User: A histidine sits amid a helical patch on this indigoidine synthesis protein from Staphylococcus, and an antibody Fv is modelled against it.

The target, possibly a single domain, is: MNFDNYIFDFDGTLADTTSCHVYATQQAFKKLKLEEPSVDKILEALDVSLDESFKIVANQELTEQELKQLVHTYHIYYSEYEIHYLKEYSGIS

The starting antibody is: VH: EVKLVESGGDLVKPGGSLKLSCAASGFDFDDYFMSWVRQTPDKRLEWVATISDSGSSTYYPDSVKGRFTISRDNAKNTLYLQMSSLKSEDTAMYYCARVSMGDITDLPYWGQGTTVTVSS VL: DIELTQSPSSLTVTAGEKVTMSCKSSQSEEEAKKYGYFLTWYQQKPGQPPKLLIYWASDRASGVPDRFTGSGSGRDFTLTISSVQAEDLAVYYCQNSRPLRLTFGAGTKLELK

Computed backbone of the complex, before any changes:
């Protein structure tokens, strides 16, 4: 997993990519009506590609189309969560 | 069938306010992020606002931030755009749009639009 | 903010010709890796809202004829119409939908001689 989307400020962190990844993974599986993986299972799969992470945390085999759908939905919720932290850091609500 | 019907477009003077509505049917409205997109008289498409499926997160470009507010009522399957401090450059056809959420059946869909004209 | 640059701004062609139009993104390489496959193409005929043609850079929407082909990756994308027909007269817009902040190109207008 490439986690280089960390948002930084002068104190070193505003949001971490692991929190974004966990949220986005759970929301993607939930939205596509797949069984939502546990936080622990997601954290065990951090050192692999996004596709491999989904294959590891899923409780069923995933088709290529399901992987594309998961990646698409993942990025929607990753962006939502990431921008939320950016807004809180700037003091804009 | 998916249906998005915008309403509330009108002629208003600069500095005025207007509230647009978009009635949604034919899909589970509360499962989707929704957007407003406008088409200006020169035919350019400009993103105006996005709201999350629950309504908890909203996003705006700098051109409208602080003047426009997107909101939704999931019980009524309705999307809103409250516009204030309107300027002549806000003159456009305003479209309600469904954001694709990754399922093949949830492709982007646009309503027919409603016209807002800001003129003295 | 991302800019999408479409070229050419207009095309005038004879029916049956192959046309190619371009959409280029100003995204950073990192953003292009995350969001590049979200590239969307719309067709807009006069008096109508935009209609989806291509999503995920290359997948045709339901009912879109296979003469329409989306291709490209990263920051450079192409829409090709293999044999232009009269009903293809429209403005074609690309959209790089970062999921929450939409960006549109200025459009390519397709006309027949």

How should I read the comparisons?

Advisor: All structures and outcomes are computed, not measured in experiments. Each round mutates the reference, the best design so far, and is compared with it. Antibody residues are marked heavy or light and numbered sequentially along each chain. Unmarked residues, like that histidine, His72, are the target's.

User: What does heavy Asp53→Asn + heavy Ser57→Ala + heavy Ser100→Gly do? The aspartate bonds with Lys31 and Tyr77, heavy Ser57 with Glu80, and heavy Ser100's backbone with His72.

Advisor: It ranks far lower, with no reliable pose. Losing a salt bridge and a bonding hydroxyl could be costly, but the mutations cannot be separated.

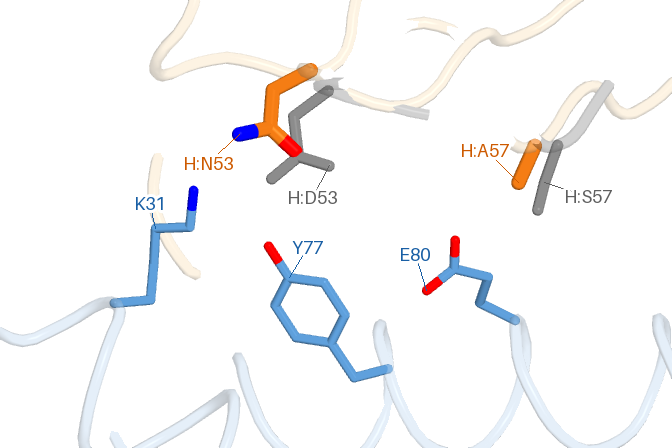
Heavy Asp53→Asn + heavy Ser57→Ala on the earlier pose near Lys31, Tyr77 and Glu80, with old side chains gray, new ones orange and target residues blue. In every panel, a dashed line is a polar contact in that particular model; some don't hold up in repeat predictions, and the text doesn't count them.

User: And light Arg101→Leu? The arginine makes no steady contact.

Advisor: The ranking is essentially unchanged, so the reference stays. Leucine only grazes Ile83, probably too lightly to matter.

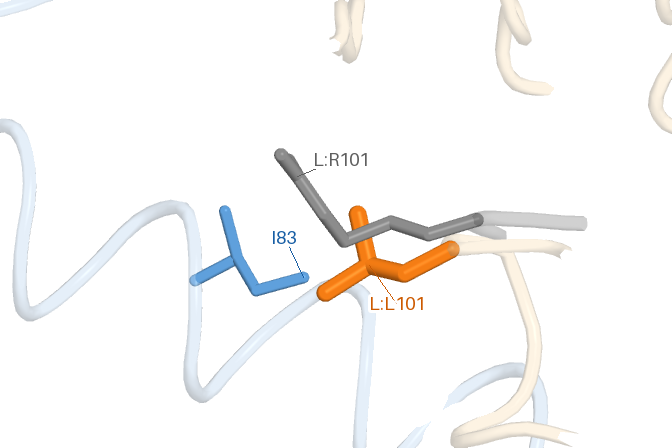
Light Arg101→Leu beside Ile83.

User: Heavy Phe33 rests on Ile76 and Tyr77. What about heavy Phe33→Lys?

Advisor: Predicted binding is far worse, and the pose is uncertain. A charged amine probably suits these hydrophobic neighbours poorly.

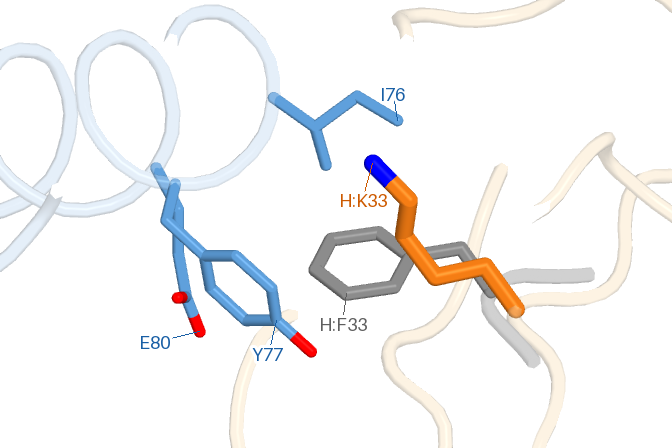
Heavy Phe33→Lys on the earlier pose near Ile76, Tyr77 and Glu80.

User: Take heavy Phe33→Trp + heavy Gly102→Lys + light Asp59→Glu. Besides that ring's packing, this involves the glycine's backbone bond to Gln69 and the aspartate's salt bridge with Lys68.

Advisor: The trio ranks much lower and finds no dependable placement. All three residues grow, so crowding is plausible.

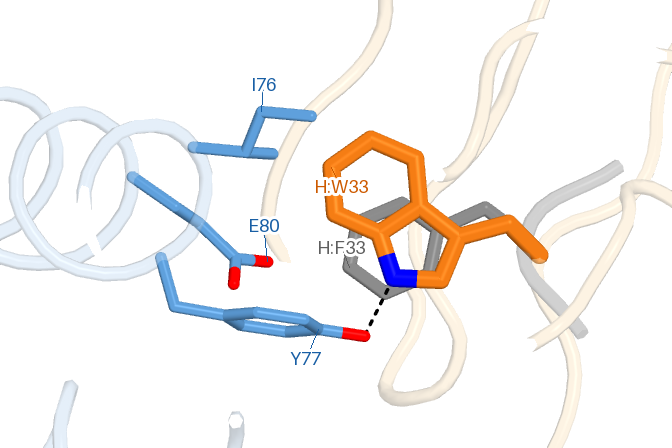
Heavy Phe33→Trp with Ile76, Tyr77 and Glu80.

User: How does heavy Met101→Phe fare? The methionine lies against Ile76 and Tyr77, its backbone bonded to Thr73.

Advisor: It is predicted to bind far worse, without a trustworthy pose. A rigid ring may not fit where a flexible chain does.

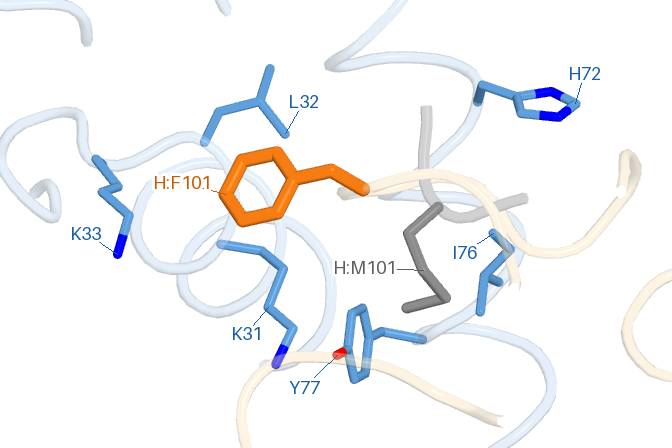
Heavy Met101→Phe near Lys31, His72, Ile76 and Tyr77.

User: And heavy Met101→Trp, at the same spot?

Advisor: That ranks lower, again with an unresolved pose. Shape may be the issue, though size alone cannot explain why tryptophan costs less than phenylalanine.

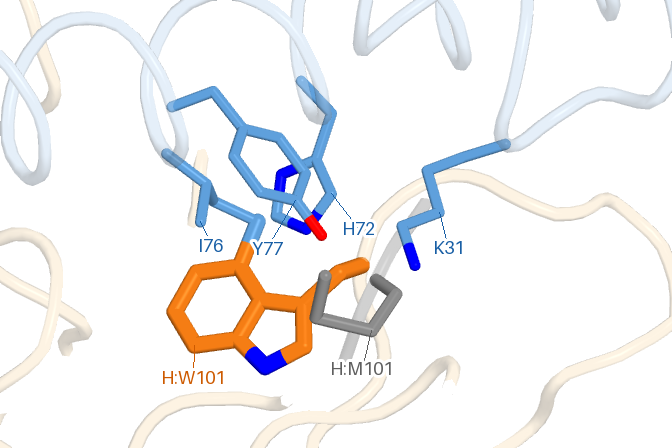
Heavy Met101→Trp near Lys31, His72, Ile76 and Tyr77.

User: Light Leu100 touches Ser79 and Glu80. What happens with light Leu100→Phe?

Advisor: The design ranks far lower and has no convincing pose. The ring may be too bulky for this partly polar spot.

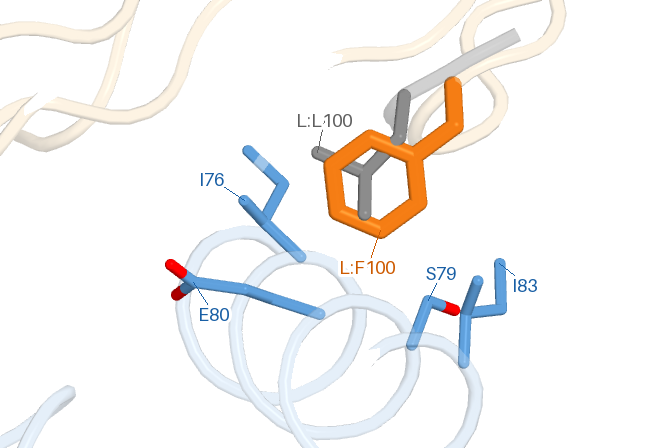
Light Leu100→Phe with Ile76, Ser79, Glu80 and Ile83.

User: Consider light Tyr35→Phe + light Tyr37→Met. The first tyrosine touches His75 and bonds to Ser79, and the second touches Val71.

Advisor: The pair is predicted to bind worse, its pose uncertain. Either the lost hydrogen bond or the lost ring could be responsible.

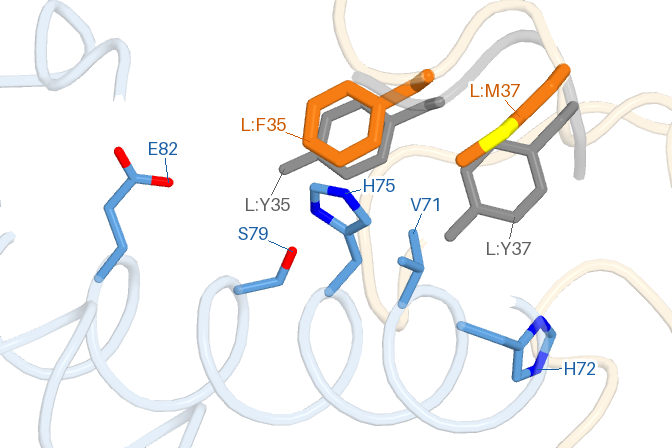
Light Tyr35→Phe + light Tyr37→Met on the earlier pose near Val71, His75 and Ser79.

User: What of heavy Ile104→Pro + light Arg98→Leu + light Leu100→Thr? The isoleucine brushes Gln65 and Gln69, the arginine has no steady partner, and the leucine meets Ser79 and Glu80.

Advisor: This ranks higher and becomes the reference. Heavy Pro104 settles against Gln69 and light Leu98 against Ser79. Light Thr100 hydrogen-bonds to Ser79 and touches Ile83, while light Phe38 gains Ile76. Closer packing and the new bond probably help, though no single mutation can be credited.

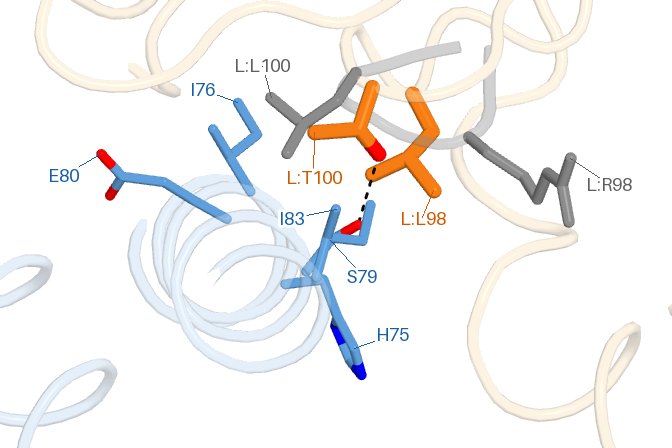
Light Arg98→Leu + light Leu100→Thr near Ile76, Ser79 and Ile83.

User: Heavy Phe33 now contacts Ile76, Tyr77 and Glu80. What about heavy Phe33→Tyr?

Advisor: Predicted binding worsens. The tyrosine bonds to Glu80, but Tyr77 loses both the ring's packing and its bond to heavy Asp53. The new bond apparently does not repay those losses.

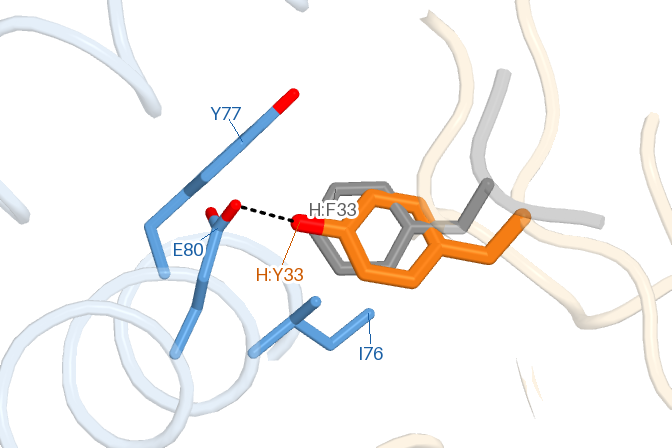
Heavy Phe33→Tyr with Ile76, Tyr77 and Glu80.

User: And heavy Phe33→Met, among the same neighbours?

Advisor: It ranks far lower. Methionine scarcely reaches Ile76, and heavy-chain bonds to Tyr77 and Glu80 vanish, although light Lys34 and light Tyr35 pick up Glu82. Phenylalanine's shape seems to hold the neighbouring contacts in place.

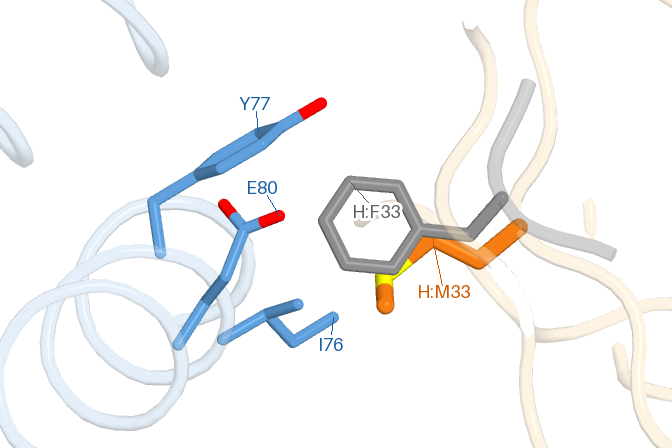
Heavy Phe33→Met with Ile76, Tyr77 and Glu80.

User: Heavy Ser57 hydrogen-bonds to Glu80. What does heavy Ser57→Asn do?

Advisor: It is predicted to bind better and is carried forward. The longer amide keeps the bond and packs against Glu80 and His84, which likely explains the gain. Elsewhere, heavy Met101 gains Lys31 and light Tyr37 loses Val71.

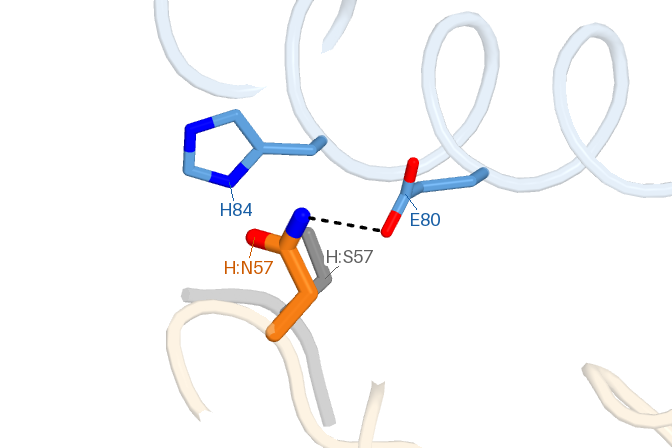
Heavy Ser57→Asn with Glu80 and His84.

User: How about heavy Ser52→Lys + heavy Ser100→Ala + light Thr100→Gln? Heavy Ser52 grazes Glu80, heavy Ser100 grazes His72 and Ile76, and the threonine bonds to Ser79.

Advisor: Together they rank lower. Lysine bonds to Tyr23 and salt-bridges Glu80, alanine still makes little contact, and glutamine trades the Ser79 bond for one to Ile76's backbone. Heavy Asn57 and heavy Tyr59 stop packing against Glu80, perhaps displaced by the longer side chains.

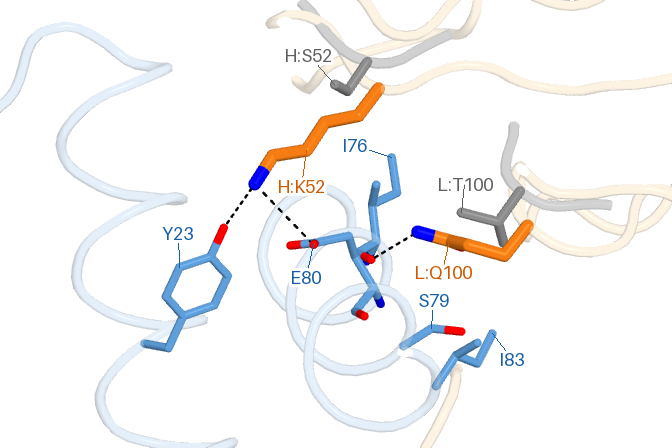
Light Thr100→Gln + heavy Ser52→Lys near Tyr23, Ile76, Ser79 and Glu80.

User: Light Tyr37 now leans on Lys68 and His72. What follows from light Tyr37→Phe?

Advisor: It ranks higher, giving a new reference. The ring keeps both contacts and adds Val71. Without the hydroxyl, it probably sits more comfortably against that nonpolar side chain.

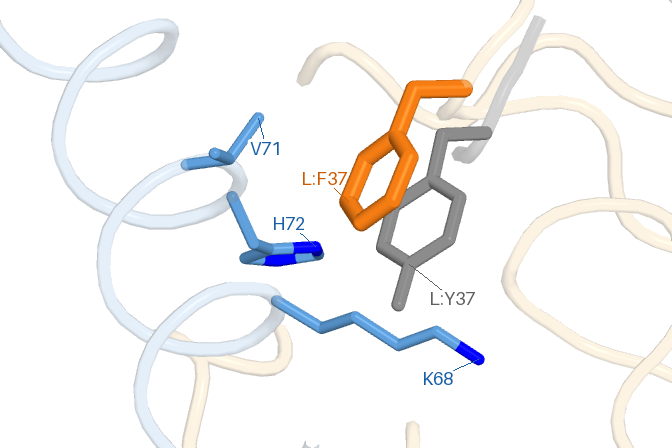
Light Tyr37→Phe with Lys68, Val71 and His72.

User: And heavy Ser100→Phe + light Tyr35→Phe? The serine's backbone bonds to His72, and the tyrosine now only skims His75 and Glu82.

Advisor: Predicted binding improves, and both are kept. Heavy Phe100 retains the backbone bond and packs against His72, which light Trp56 no longer does. Light Phe37's backbone gains a bond to His72, while light Phe35 has no steady contact. The new ring on His72 is a plausible cause, but its effect is not isolated.

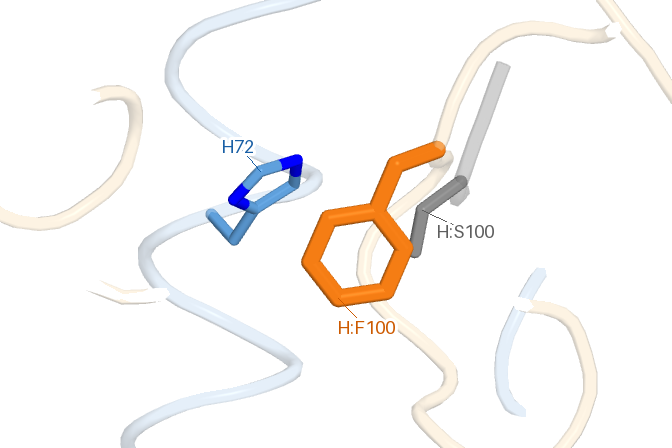
Heavy Ser100→Phe beside His72.

User: Light Thr100 bonds to Ser79 and packs against it and Ile83. What about light Thr100→Ser?

Advisor: The result ranks far lower. Serine hardly touches Ser79, heavy Asn57 loses His84, and heavy Tyr59 loses Glu80. Threonine's methyl probably both supplies packing and positions the hydroxyl.

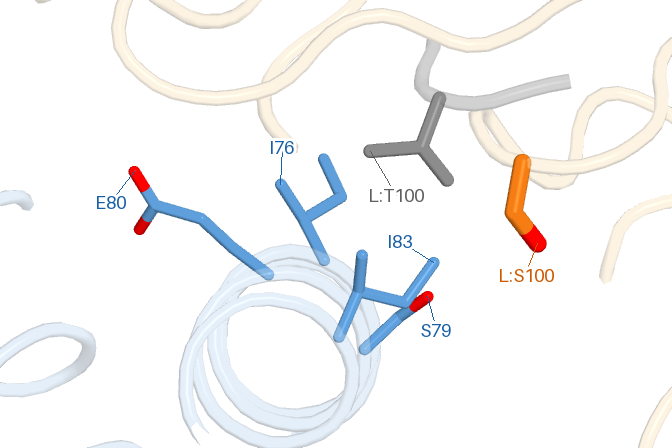
Light Thr100→Ser near Ser79, Glu80 and Ile83.

User: What does light Arg101→Pro do, given that the arginine still has no steady partner?

Advisor: It is predicted to bind worse. Proline has no steady partner either, but the pose shifts, and heavy Asn57 and heavy Tyr59 lose contacts with His84 and Glu80 respectively. Since leucine is tolerated here, proline's backbone constraint is the likely cause.

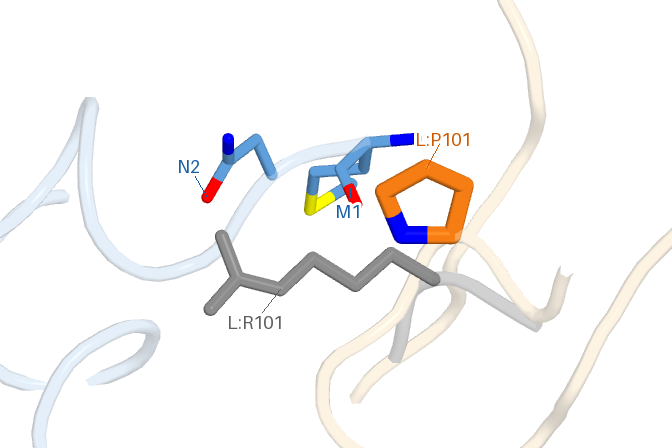
Light Arg101→Pro, with the old binder laid onto the new pose and Met1 and Asn2 drawn.

User: Take heavy Asn57→Ser + heavy Phe100→Ala + heavy Pro104→Ile. The old residues contact Glu80 and His84, His72, and Gln69, respectively.

Advisor: That ranks much lower, with no reliable pose. Giving up packing at three places probably adds up, though each share is unknown.

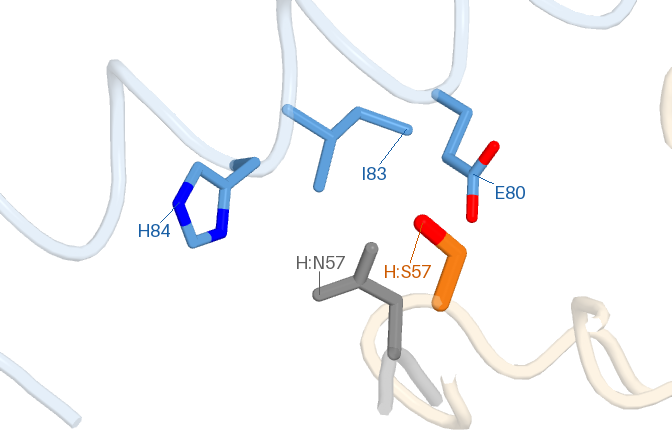
Heavy Asn57→Ser with Glu80, Ile83 and His84.

User: Which design comes out best?

Advisor: The one carrying heavy Ser57→Asn + heavy Ser100→Phe + heavy Ile104→Pro + light Tyr35→Phe + light Tyr37→Phe + light Arg98→Leu + light Leu100→Thr. It ranks far higher than the start, with a confidently predicted interface.

Its sequence is: VH: EVKLVESGGDLVKPGGSLKLSCAASGFDFDDYFMSWVRQTPDKRLEWVATISDSGSNTYYPDSVKGRFTISRDNAKNTLYLQMSSLKSEDTAMYYCARVFMGDPTDLPYWGQGTTVTVSS VL: DIELTQSPSSLTVTAGEKVTMSCKSSQSEEEAKKFGFFLTWYQQKPGQPPKLLIYWASDRASGVPDRFTGSGSGRDFTLTISSVQAEDLAVYYCQNSLPTRLTFGAGTKLELK

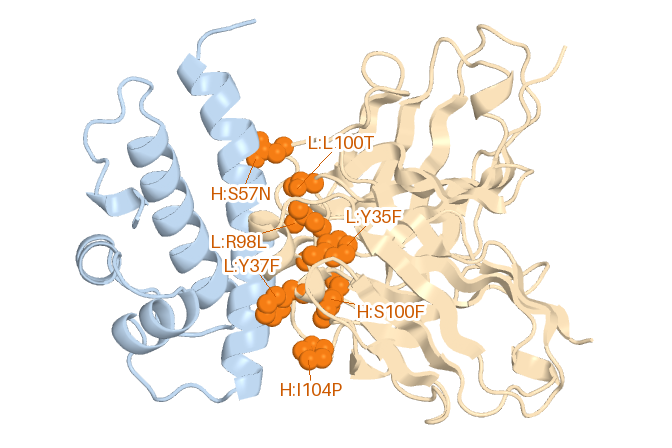
The final complex, with the target pale blue, the binder pale orange and side chains that differ from the start as orange spheres.

User: So what does this target want from a binder?

Advisor: The predictions favor close-fitting nonpolar side chains at the centre. Ile76 and Tyr77 take phenylalanine at heavy 33 and flexible methionine at heavy 101. Aromatic rings surround His72, from heavy Phe100, light Phe37 and light Phe38, and light Trp56 hydrogen-bonds to it.

Toward the edges, they favor compact polar residues that both bond and pack: threonine at light 100 for Ser79 and Ile83, and asparagine at heavy 57 for Glu80 and His84. Heavy Asp53 and light Asp59 keep salt bridges to Lys31 and Lys68, though neither is tested alone.

They disfavor replacing heavy Phe33, rings at heavy 101, phenylalanine or serine at light 100, proline at light 101, and new polar bonds that come at the cost of existing packing.